The target is a tetratricopeptide repeat protein from Chromatiaceae, and the binder is a small 69-residue protein.

Target sequence: MTSVSLERIGNTDQALGDWNQARTAFTESLEIRRRILQRVGETPEALRDLSISLNNVGKTDQALGDWNQARKAFTEGLEIARQLAAALPEHQDHKRLPDWFERRLAELAAAQEEDRA

Starting binder sequence: SDLEEQYRFSGGYRPLSLPTLRAAARLIDPVEKLGTPEAQQILTEAVASGSRRRVRAAVAELRRRVAAQ

Co-folded model of the target and the binder:
């Protein structure tokens, strides 16, 4: 909209606007993936994609200060991560996925604590 | 996304873009109307392809089959 806005698109104010737009897109993506998963079943690829979507939604909710929504997304991601790791126990990336979401939940709790000021 | 980058680093799967996902959602109704394993397989293969063009082609094909039954 303005020349200042163009420069700030790469800065803090644009980053917040980008998080809001990203949340809208990631939430729609997540909803569509759930509907597709009901048709294709819980294949490793579908679970992997769903976990990536939940990570994205959780991060955007966290960036926007929606702590309960972020926690819900990361918790569901953790459940899926455990399912995927159990289904493919020798897959290196899938083995690490539960720890990924546990880290996200720990970081979310710390970020929420800092925000109380 | 950092998790997406981790999976890309190991190679392999690329998640679908939102426009491609929107196109893929259009597969659901015709698959339900057809109710056949072949329709289900067309949906599954189109989604796995990662290609919006292939997804749109699958939508058109399934709709042709619905119209023909």
């Amino acid at each position: 909209m303005t020349s200042v806005s163009l420069e700030r698109i790469g800065n803090t104010d644009q980053a917040l606007g980008d998080w809001n737009q990203a949340r809208t897109a990631f939430t729609e993506s997540l909803e569509i993936r759930r509907r597709i998963l009901q048709r294709v079943g819980e294949t490793p690829e579908a679970l992997r994609d769903l976990s990536i979507s939940l990570n994205n939604v959780g991060k955007t909710d966290q960036a926007l200060g929606d702590w309960n929504q972020a926690r819900k997304a990361f918790t569901e991601g953790l459940e899926i991560a455990r399912q995927l790791a159990a289904a493919l126990p020798e897959h290196q990336d899938h083995k690490r996925l539960p720890d990924w979401f546990e880290r996200r939940l720990a970081e979310l709790a710390a970020a929420q604590e800092e925000d109380r000021a | 996304s950092d998790l997406e980058e981790q999976y890309r680093f190991s190679g392999g799967y690329r998640p679908l873009s939102l426009p491609t996902l929107r196109a893929a959602a259009r597969l659901i109704d015709p698959v339900e109307k057809l109710g056949t394993p072949e329709a289900q397989q067309i949906l599954t293969e189109a989604v796995a392809s990662g290609s919006r063009r292939r997804v749109r082609a699958a939508v058109a094909e399934l709709r042709r089959r619905v119209a023909a039954q």

Every structure and outcome below was computed by a model, not measured, so real binding could turn out differently.

### Mutant 1: P15G/A25M

P15G changed a loop residue of the binder and A25M a residue in its second helix. The pair was strongly disfavored by the calculation. P15 had made no steady contact with the target, and G15 only grazed target residues R33 and D49. A25 had packed on the target's I32; the longer M25 kept that contact and added R35, while the binder's Q40 gained a hydrogen bond to R39. Nothing in these contacts explains so poor a result.

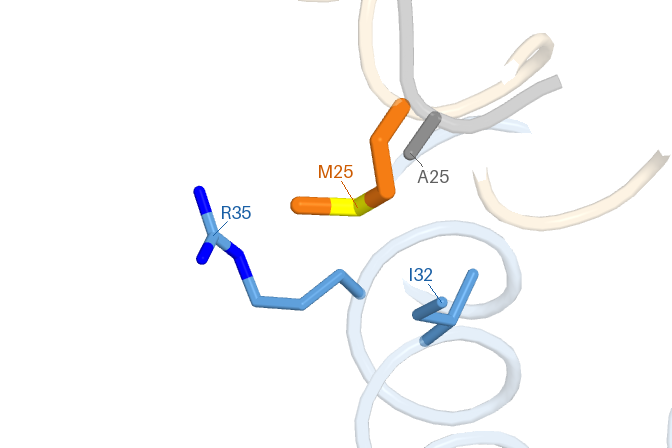
Close-up of A25M, with the old side chain in gray, the new one in orange and target residues I32 and R35 in blue. In every panel, a dashed line is a polar contact in that particular model; the text goes by what most predictions agree on, which may be fewer bonds.

### Mutant 2: Q6F/A25N/E45A

These substitutions fell in the binder's first, second and third helices, respectively. Together they were favored by the calculation, and the mutant became the working design. Q6 had packed on the target's W100; F6 packed on both W100 and D93. N25 kept the contact with I32 and added a hydrogen bond to R35. Position 45 touched nothing before or after. Nearby, the binder's Y7 gave up a hydrogen bond to H94 and gained one to S51. A plausible reason is that an aromatic ring suits the surface beside W100 better than a polar amide, but the three substitutions were not separated.

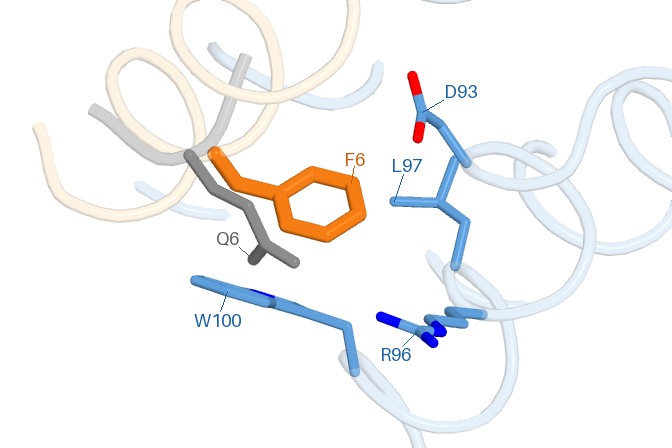
Close-up of Q6F beside target residues D93, R96, L97 and W100.

### Mutant 3: F6Q/Y7L/N25S

Here F6 went back to glutamine, its helix neighbor Y7 became leucine, and N25 became serine. The calculation disfavored the combination, and the working design stayed as it was. Q6 held no steady contact, where F6 had packed on D93 and W100. Y7 had packed on R48, I52 and L97 and bonded to S51; L7 packed only on D93. S25 still packed on I32 but lost the hydrogen bond to R35. The loss of two aromatic rings probably contributed, though the shares cannot be divided.

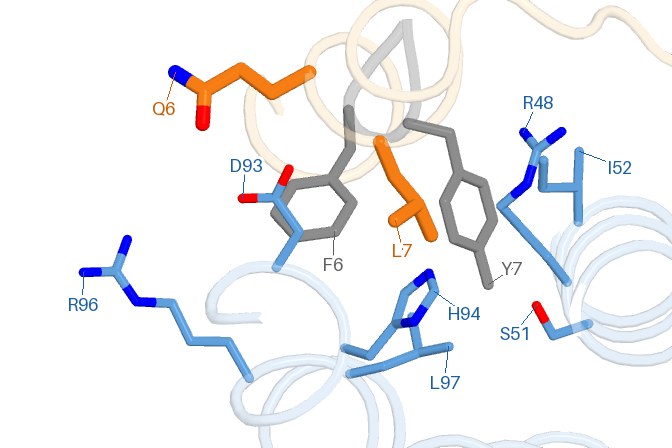
Close-up of F6Q and Y7L near target residues R48, S51, I52, D93, H94, R96 and L97.

### Mutant 4: F6K/Y13E/E32K

All three substitutions brought in a charge or reversed one: F6K in the first helix, Y13E in a loop and E32K in the second helix. The result was strongly disfavored, and the model could not place the mutant reliably, so its new contacts cannot be read. In the working design, the side chain of Y13 had bonded to D49 and to the backbone of E45, and E32 had formed a salt bridge with R39. Like charges offer a likely reason: E13 would face the acidic E45 and D49, and K32 the basic R39.

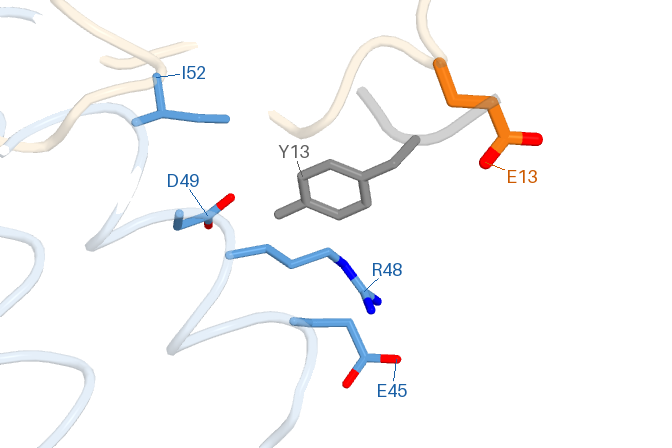
Close-up of Y13E, laid onto the earlier design's pose, with target residues E45, R48, D49 and I52.

### Mutant 5: P30L

This single substitution replaced a proline in the binder's second helix. It was favored by the calculation and entered the working design. Neither P30 nor L30 touched the target. Elsewhere, N25 gained packing on R35 and a hydrogen bond to it from its own backbone, and I28 gained I36; against that, L18 lost A25 and S29 of the target, and V47 lost I36. These mixed shifts do not settle the cause. Since leucine generally suits a helix better than proline, the benefit may have come through the binder's own structure.

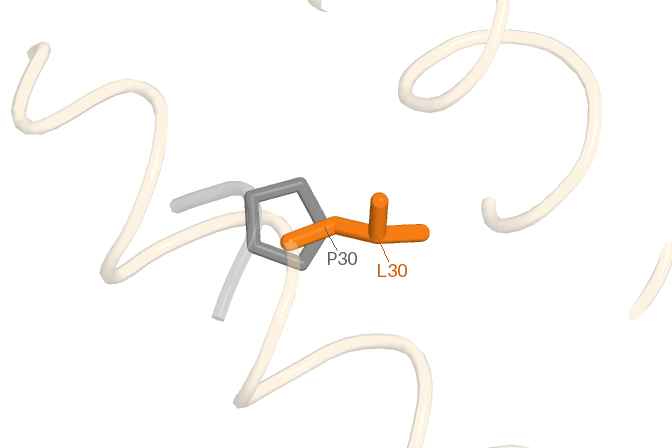
Close-up of P30L, where no target residue lies close enough to be drawn.

### Mutant 6: L3I/Y13F/I28M

L3I lay in the first helix, Y13F in the loop and I28M in the second helix. The calculation was neutral, rating the mutant about level with the working design, which was kept. I3 still packed on I52, N55, W100 and F101, exchanging S51 for L97. F13 kept packing on E45, R48 and D49 but lost the hydrogen bonds made by the tyrosine. M28 held the same three residues as I28: R35, I36 and R39. The substitutions kept side chains of broadly similar size and character, which may be why little changed.

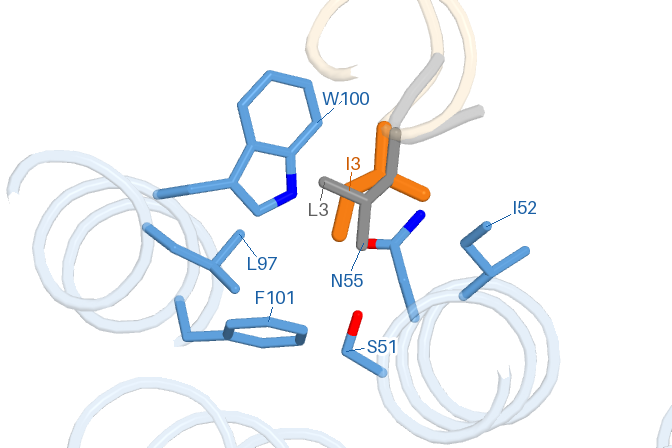
Close-up of L3I with target residues S51, I52, N55, L97, W100 and F101.

### Mutant 7: L21W/R22T

Two neighbors in the second helix were replaced, and the calculation strongly disfavored the result. L21 had packed on S29, I32 and R33, while R22 had packed on E28 and formed a salt bridge with it. No dependable pose emerged for the mutant, so what replaced those contacts is unknown. Tryptophan is much bulkier than leucine, and threonine has no charge to pair with E28; either change could have done the harm.

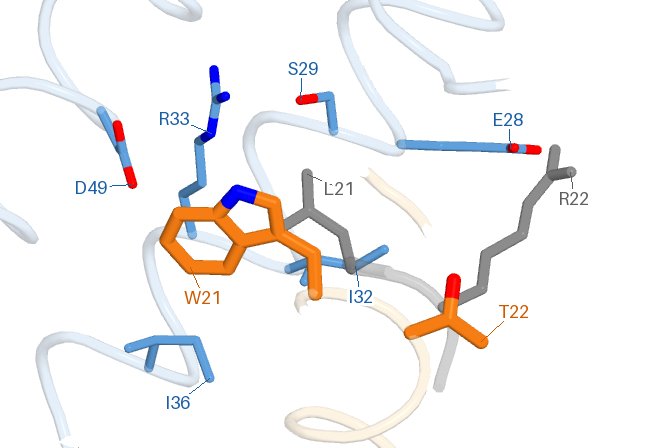
Close-up of L21W and R22T with target residues E28, S29, I32, R33, I36 and D49.

### Mutant 8: Y13N/L16F

Both substitutions were in the loop leading to the second helix. Favored by the calculation, they became part of the working design. Y13 had packed on E45, R48, D49 and I52 and bonded to D49. N13 kept only the packing on E45, but its side chain bonded to E45 and its backbone to both E45 and R48. F16 kept the backbone hydrogen bond to R33 that L16 had made. F6 also gained packing on R96, F9 on R48 and P15 on D49. The small, polar asparagine may suit this polar stretch of the target, but its effect was not separated from that of L16F.

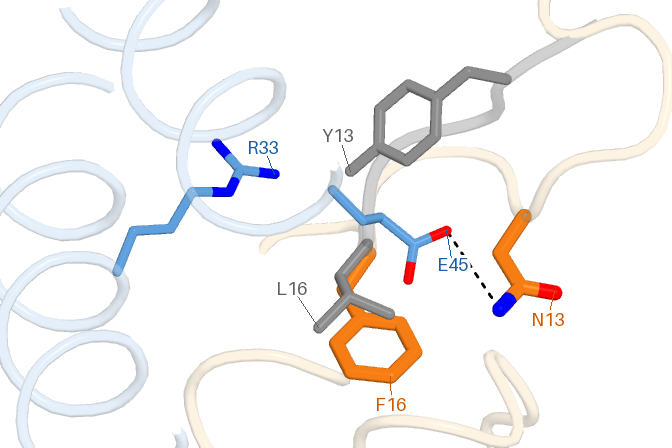
Close-up of Y13N and L16F, with the old binder laid onto the new pose and target residues R33 and E45 drawn.

### Mutant 9: P15I/Q40R

P15I altered the loop again, and Q40R a residue in the third helix. This pair was strongly disfavored, with no trustworthy pose to examine. P15 had packed on D49, and the side chain of Q40 had bonded to R39, including its backbone. An arginine at position 40 would bring a positive charge to the positively charged R39, a probable source of trouble. The part played by P15I remains open.

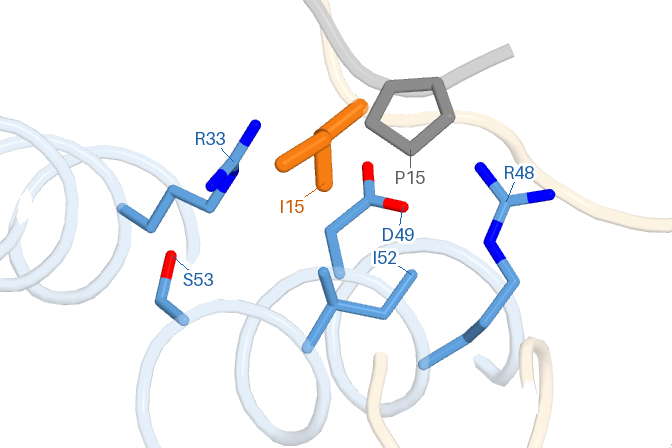
Close-up of P15I, laid onto the earlier design's pose, with target residues R33, R48, D49, I52 and S53.

### Mutant 10: S1A/L3A/I28V

Three side chains were trimmed: S1 at the start of the chain, L3 in the first helix and I28 in the second. The calculation disfavored the mutant. S1 had only grazed I52, N55 and N56, and A1 made no steady contact. L3 had packed on I52, N55, W100 and F101, and A3 reached none of them. V28 kept R35 and R39 but lost I36. The most visible loss was at position 3, where alanine was probably too small to fill the space leucine had occupied.

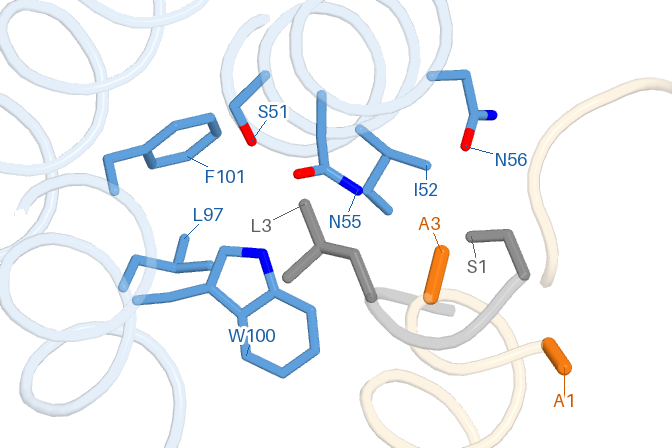
Close-up of S1A and L3A with target residues S51, I52, N55, N56, L97, W100 and F101.

### Mutant 11: G12S/I28M

G12S was a loop substitution, and I28M returned to the second helix. The outcome was neutral, and the working design did not change. G12 had barely met E45, and S12 made no steady contact. M28 again packed on R35, I36 and R39, just as I28 had. N13 lost its packing on E45 and its backbone bond there, while E32 gained R39 and L43 gained V40. Methionine is flexible and nonpolar like isoleucine's own surroundings demand, which may explain why it was tolerated.

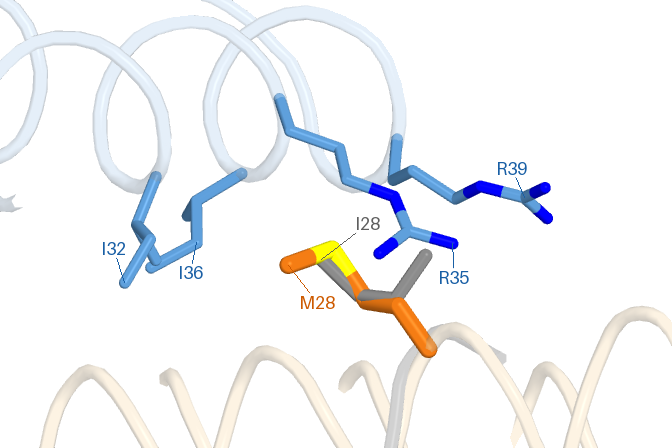
Close-up of I28M with target residues I32, R35, I36 and R39.

### Mutant 12: P15K/L18N

P15K changed the loop, and L18N the start of the second helix. The mutant was strongly disfavored by the calculation. P15 had packed on D49, and L18 on A25, E28 and S29 of the target; neither replacement made a steady contact, and the whole binder shifted. F6 lost L97, F9 lost R48, and N13 lost its backbone bond to E45. Polar asparagine is a poor stand-in for a packed leucine, which may account for part of the damage.

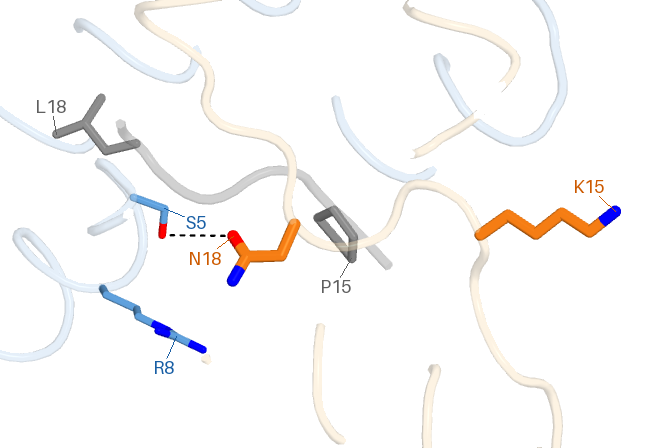
Close-up of P15K and L18N, with the old binder laid onto the new pose and target residues S5 and R8 drawn.

### Mutant 13: I28V

Valine was tried alone at position 28 in the second helix. The calculation was neutral, so the working design stood. I28 had packed on R35, I36 and R39, whereas V28 kept only R35, and N25 lost its packing on R35. Valine is shorter but still nonpolar, which may be enough here. The result also suggests that I28V was not the main fault in S1A/L3A/I28V.

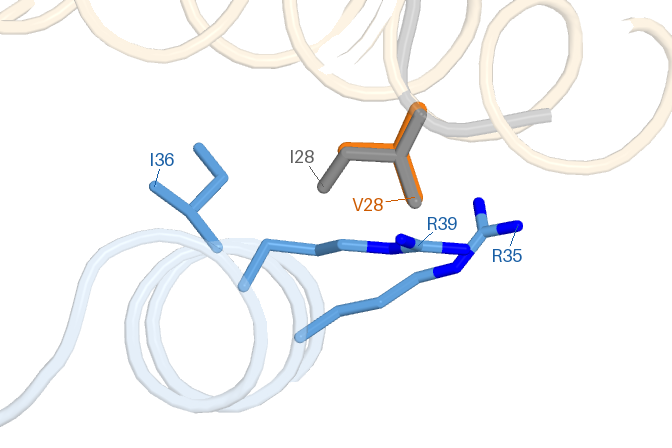
Close-up of I28V with target residues R35, I36 and R39.

### Mutant 14: Y7N/G12A

Y7N replaced an aromatic residue in the first helix, and G12A a loop glycine. The calculation disfavored the pair. Y7 had packed on R48, I52 and L97 and bonded to S51; N7 made no steady contact, nor did A12. The binder moved, and D2 lost both its hydrogen bond to N55 and its salt bridge with K59. F6 gained I52 and N55, without making up the difference. Asparagine lacks the tyrosine's large ring, a likely reason for the loss.

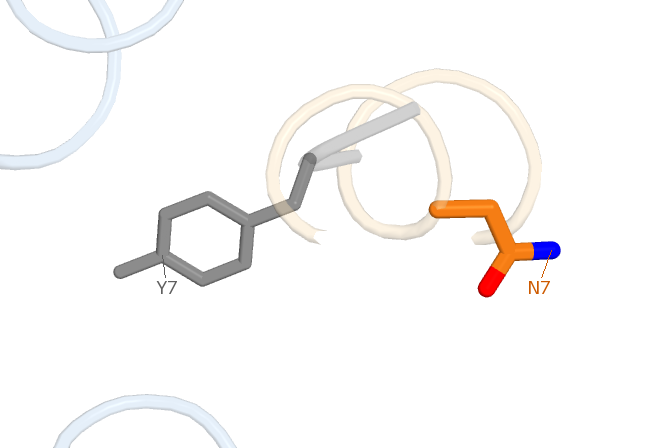
Close-up of Y7N, with the old binder laid onto the new pose and no target residue close enough to be drawn.

### Mutant 15: P15S/E32K

The loop proline became serine, and E32 in the second helix became lysine. This was strongly disfavored, and the predicted placement was too uncertain to interpret. P15 had packed on D49, and E32 had formed a salt bridge with R35. Lysine would set a positive charge against R35 where there had been an attraction, which probably hurt; the effect of P15S cannot be told apart.

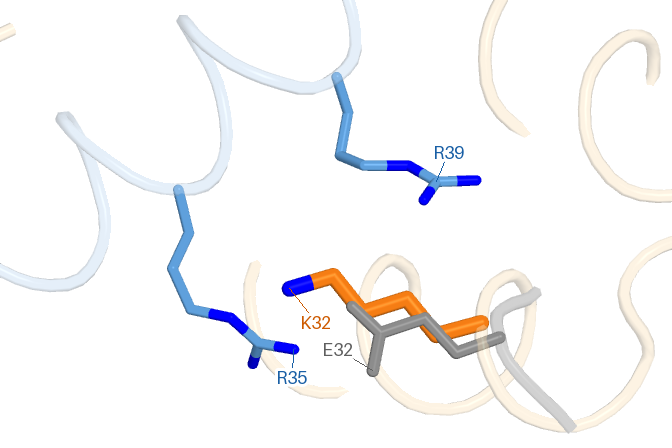
Close-up of E32K, laid onto the earlier design's pose, with target residues R35 and R39.

### Mutant 16: F9L/L21V/N25A

F9L lay in the loop after the first helix, with L21V and N25A in the second. The calculation strongly disfavored the three together. L9 left R48 and packed on D93, R96 and W100. V21 kept I32 but lost S29 and R33, and A25 kept I32 but lost its packing on R35 and the hydrogen bond there. The binder shifted, costing D2 its bond to N55 and L3 its packing on I52 and N55. Smaller side chains at 21 and 25 probably weakened the predicted fit, though no single substitution can be blamed.

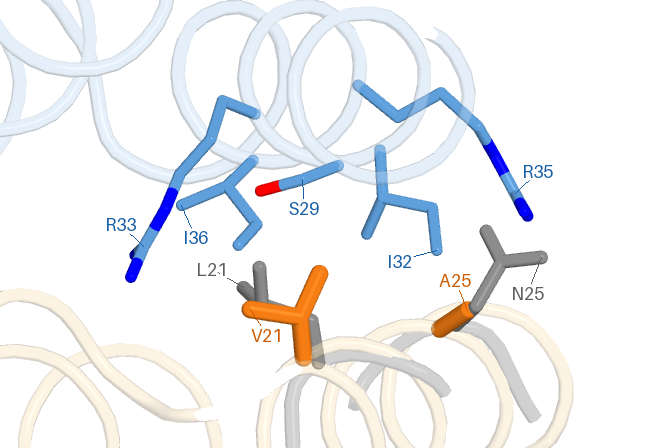
Close-up of L21V and N25A with target residues S29, I32, R33, R35 and I36.

### The final design

The best design overall was the working design reached with Y13N/L16F. It carried Q6F, Y13N, L16F, A25N, P30L and E45A, and was strongly favored over the starting binder by the calculation.

Final binder sequence: SDLEEFYRFSGGNRPFSLPTLRAANRLIDLVEKLGTPEAQQILTAAVASGSRRRVRAAVAELRRRVAAQ

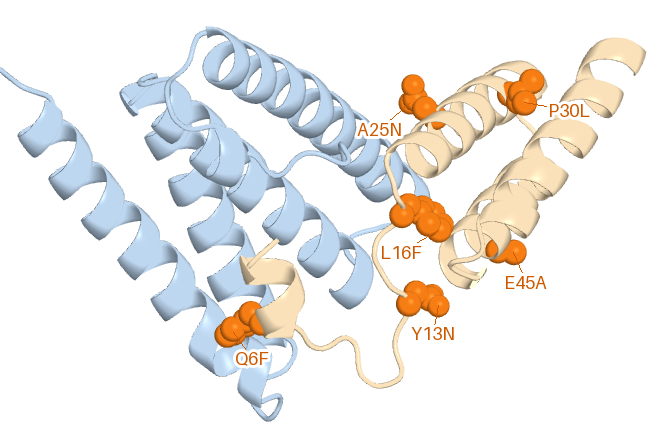
The whole final complex, with the target in pale blue, the binder in pale orange and the side chains that differ from the start as orange spheres.

### What this target wants from a binder

The predictions favor a first helix that sets nonpolar and aromatic side chains against I52, L97, W100 and F101 of the target. Position 3 wants a leucine or isoleucine, and alanine looks too small. Phenylalanine at 6 and tyrosine at 7 fared best, while D2 adds polar contacts with N55 and K59.

In the second helix, L18 and L21 pack along the target from A25 to R33, and their replacements all came in strongly disfavored mutants. Position 28 is more forgiving: valine alone was neutral, and methionine was tolerated in company. Asparagine at 25 can bond to R35. Charge should complement the target: R22 faces E28, and E32 faces R35 and R39, so lysine at 32 is best avoided, as is arginine at 40, near R39.

In the loop, asparagine at 13 appeared in a favored pair, while glutamate there is a risk beside E45 and D49. P15 is best left alone: glycine, isoleucine, lysine and serine all came in strongly disfavored mutants, though always with a partner, and the contacts do not show why. Finally, P30L, tested alone, shows that a residue touching nothing on the target can still improve the predicted result.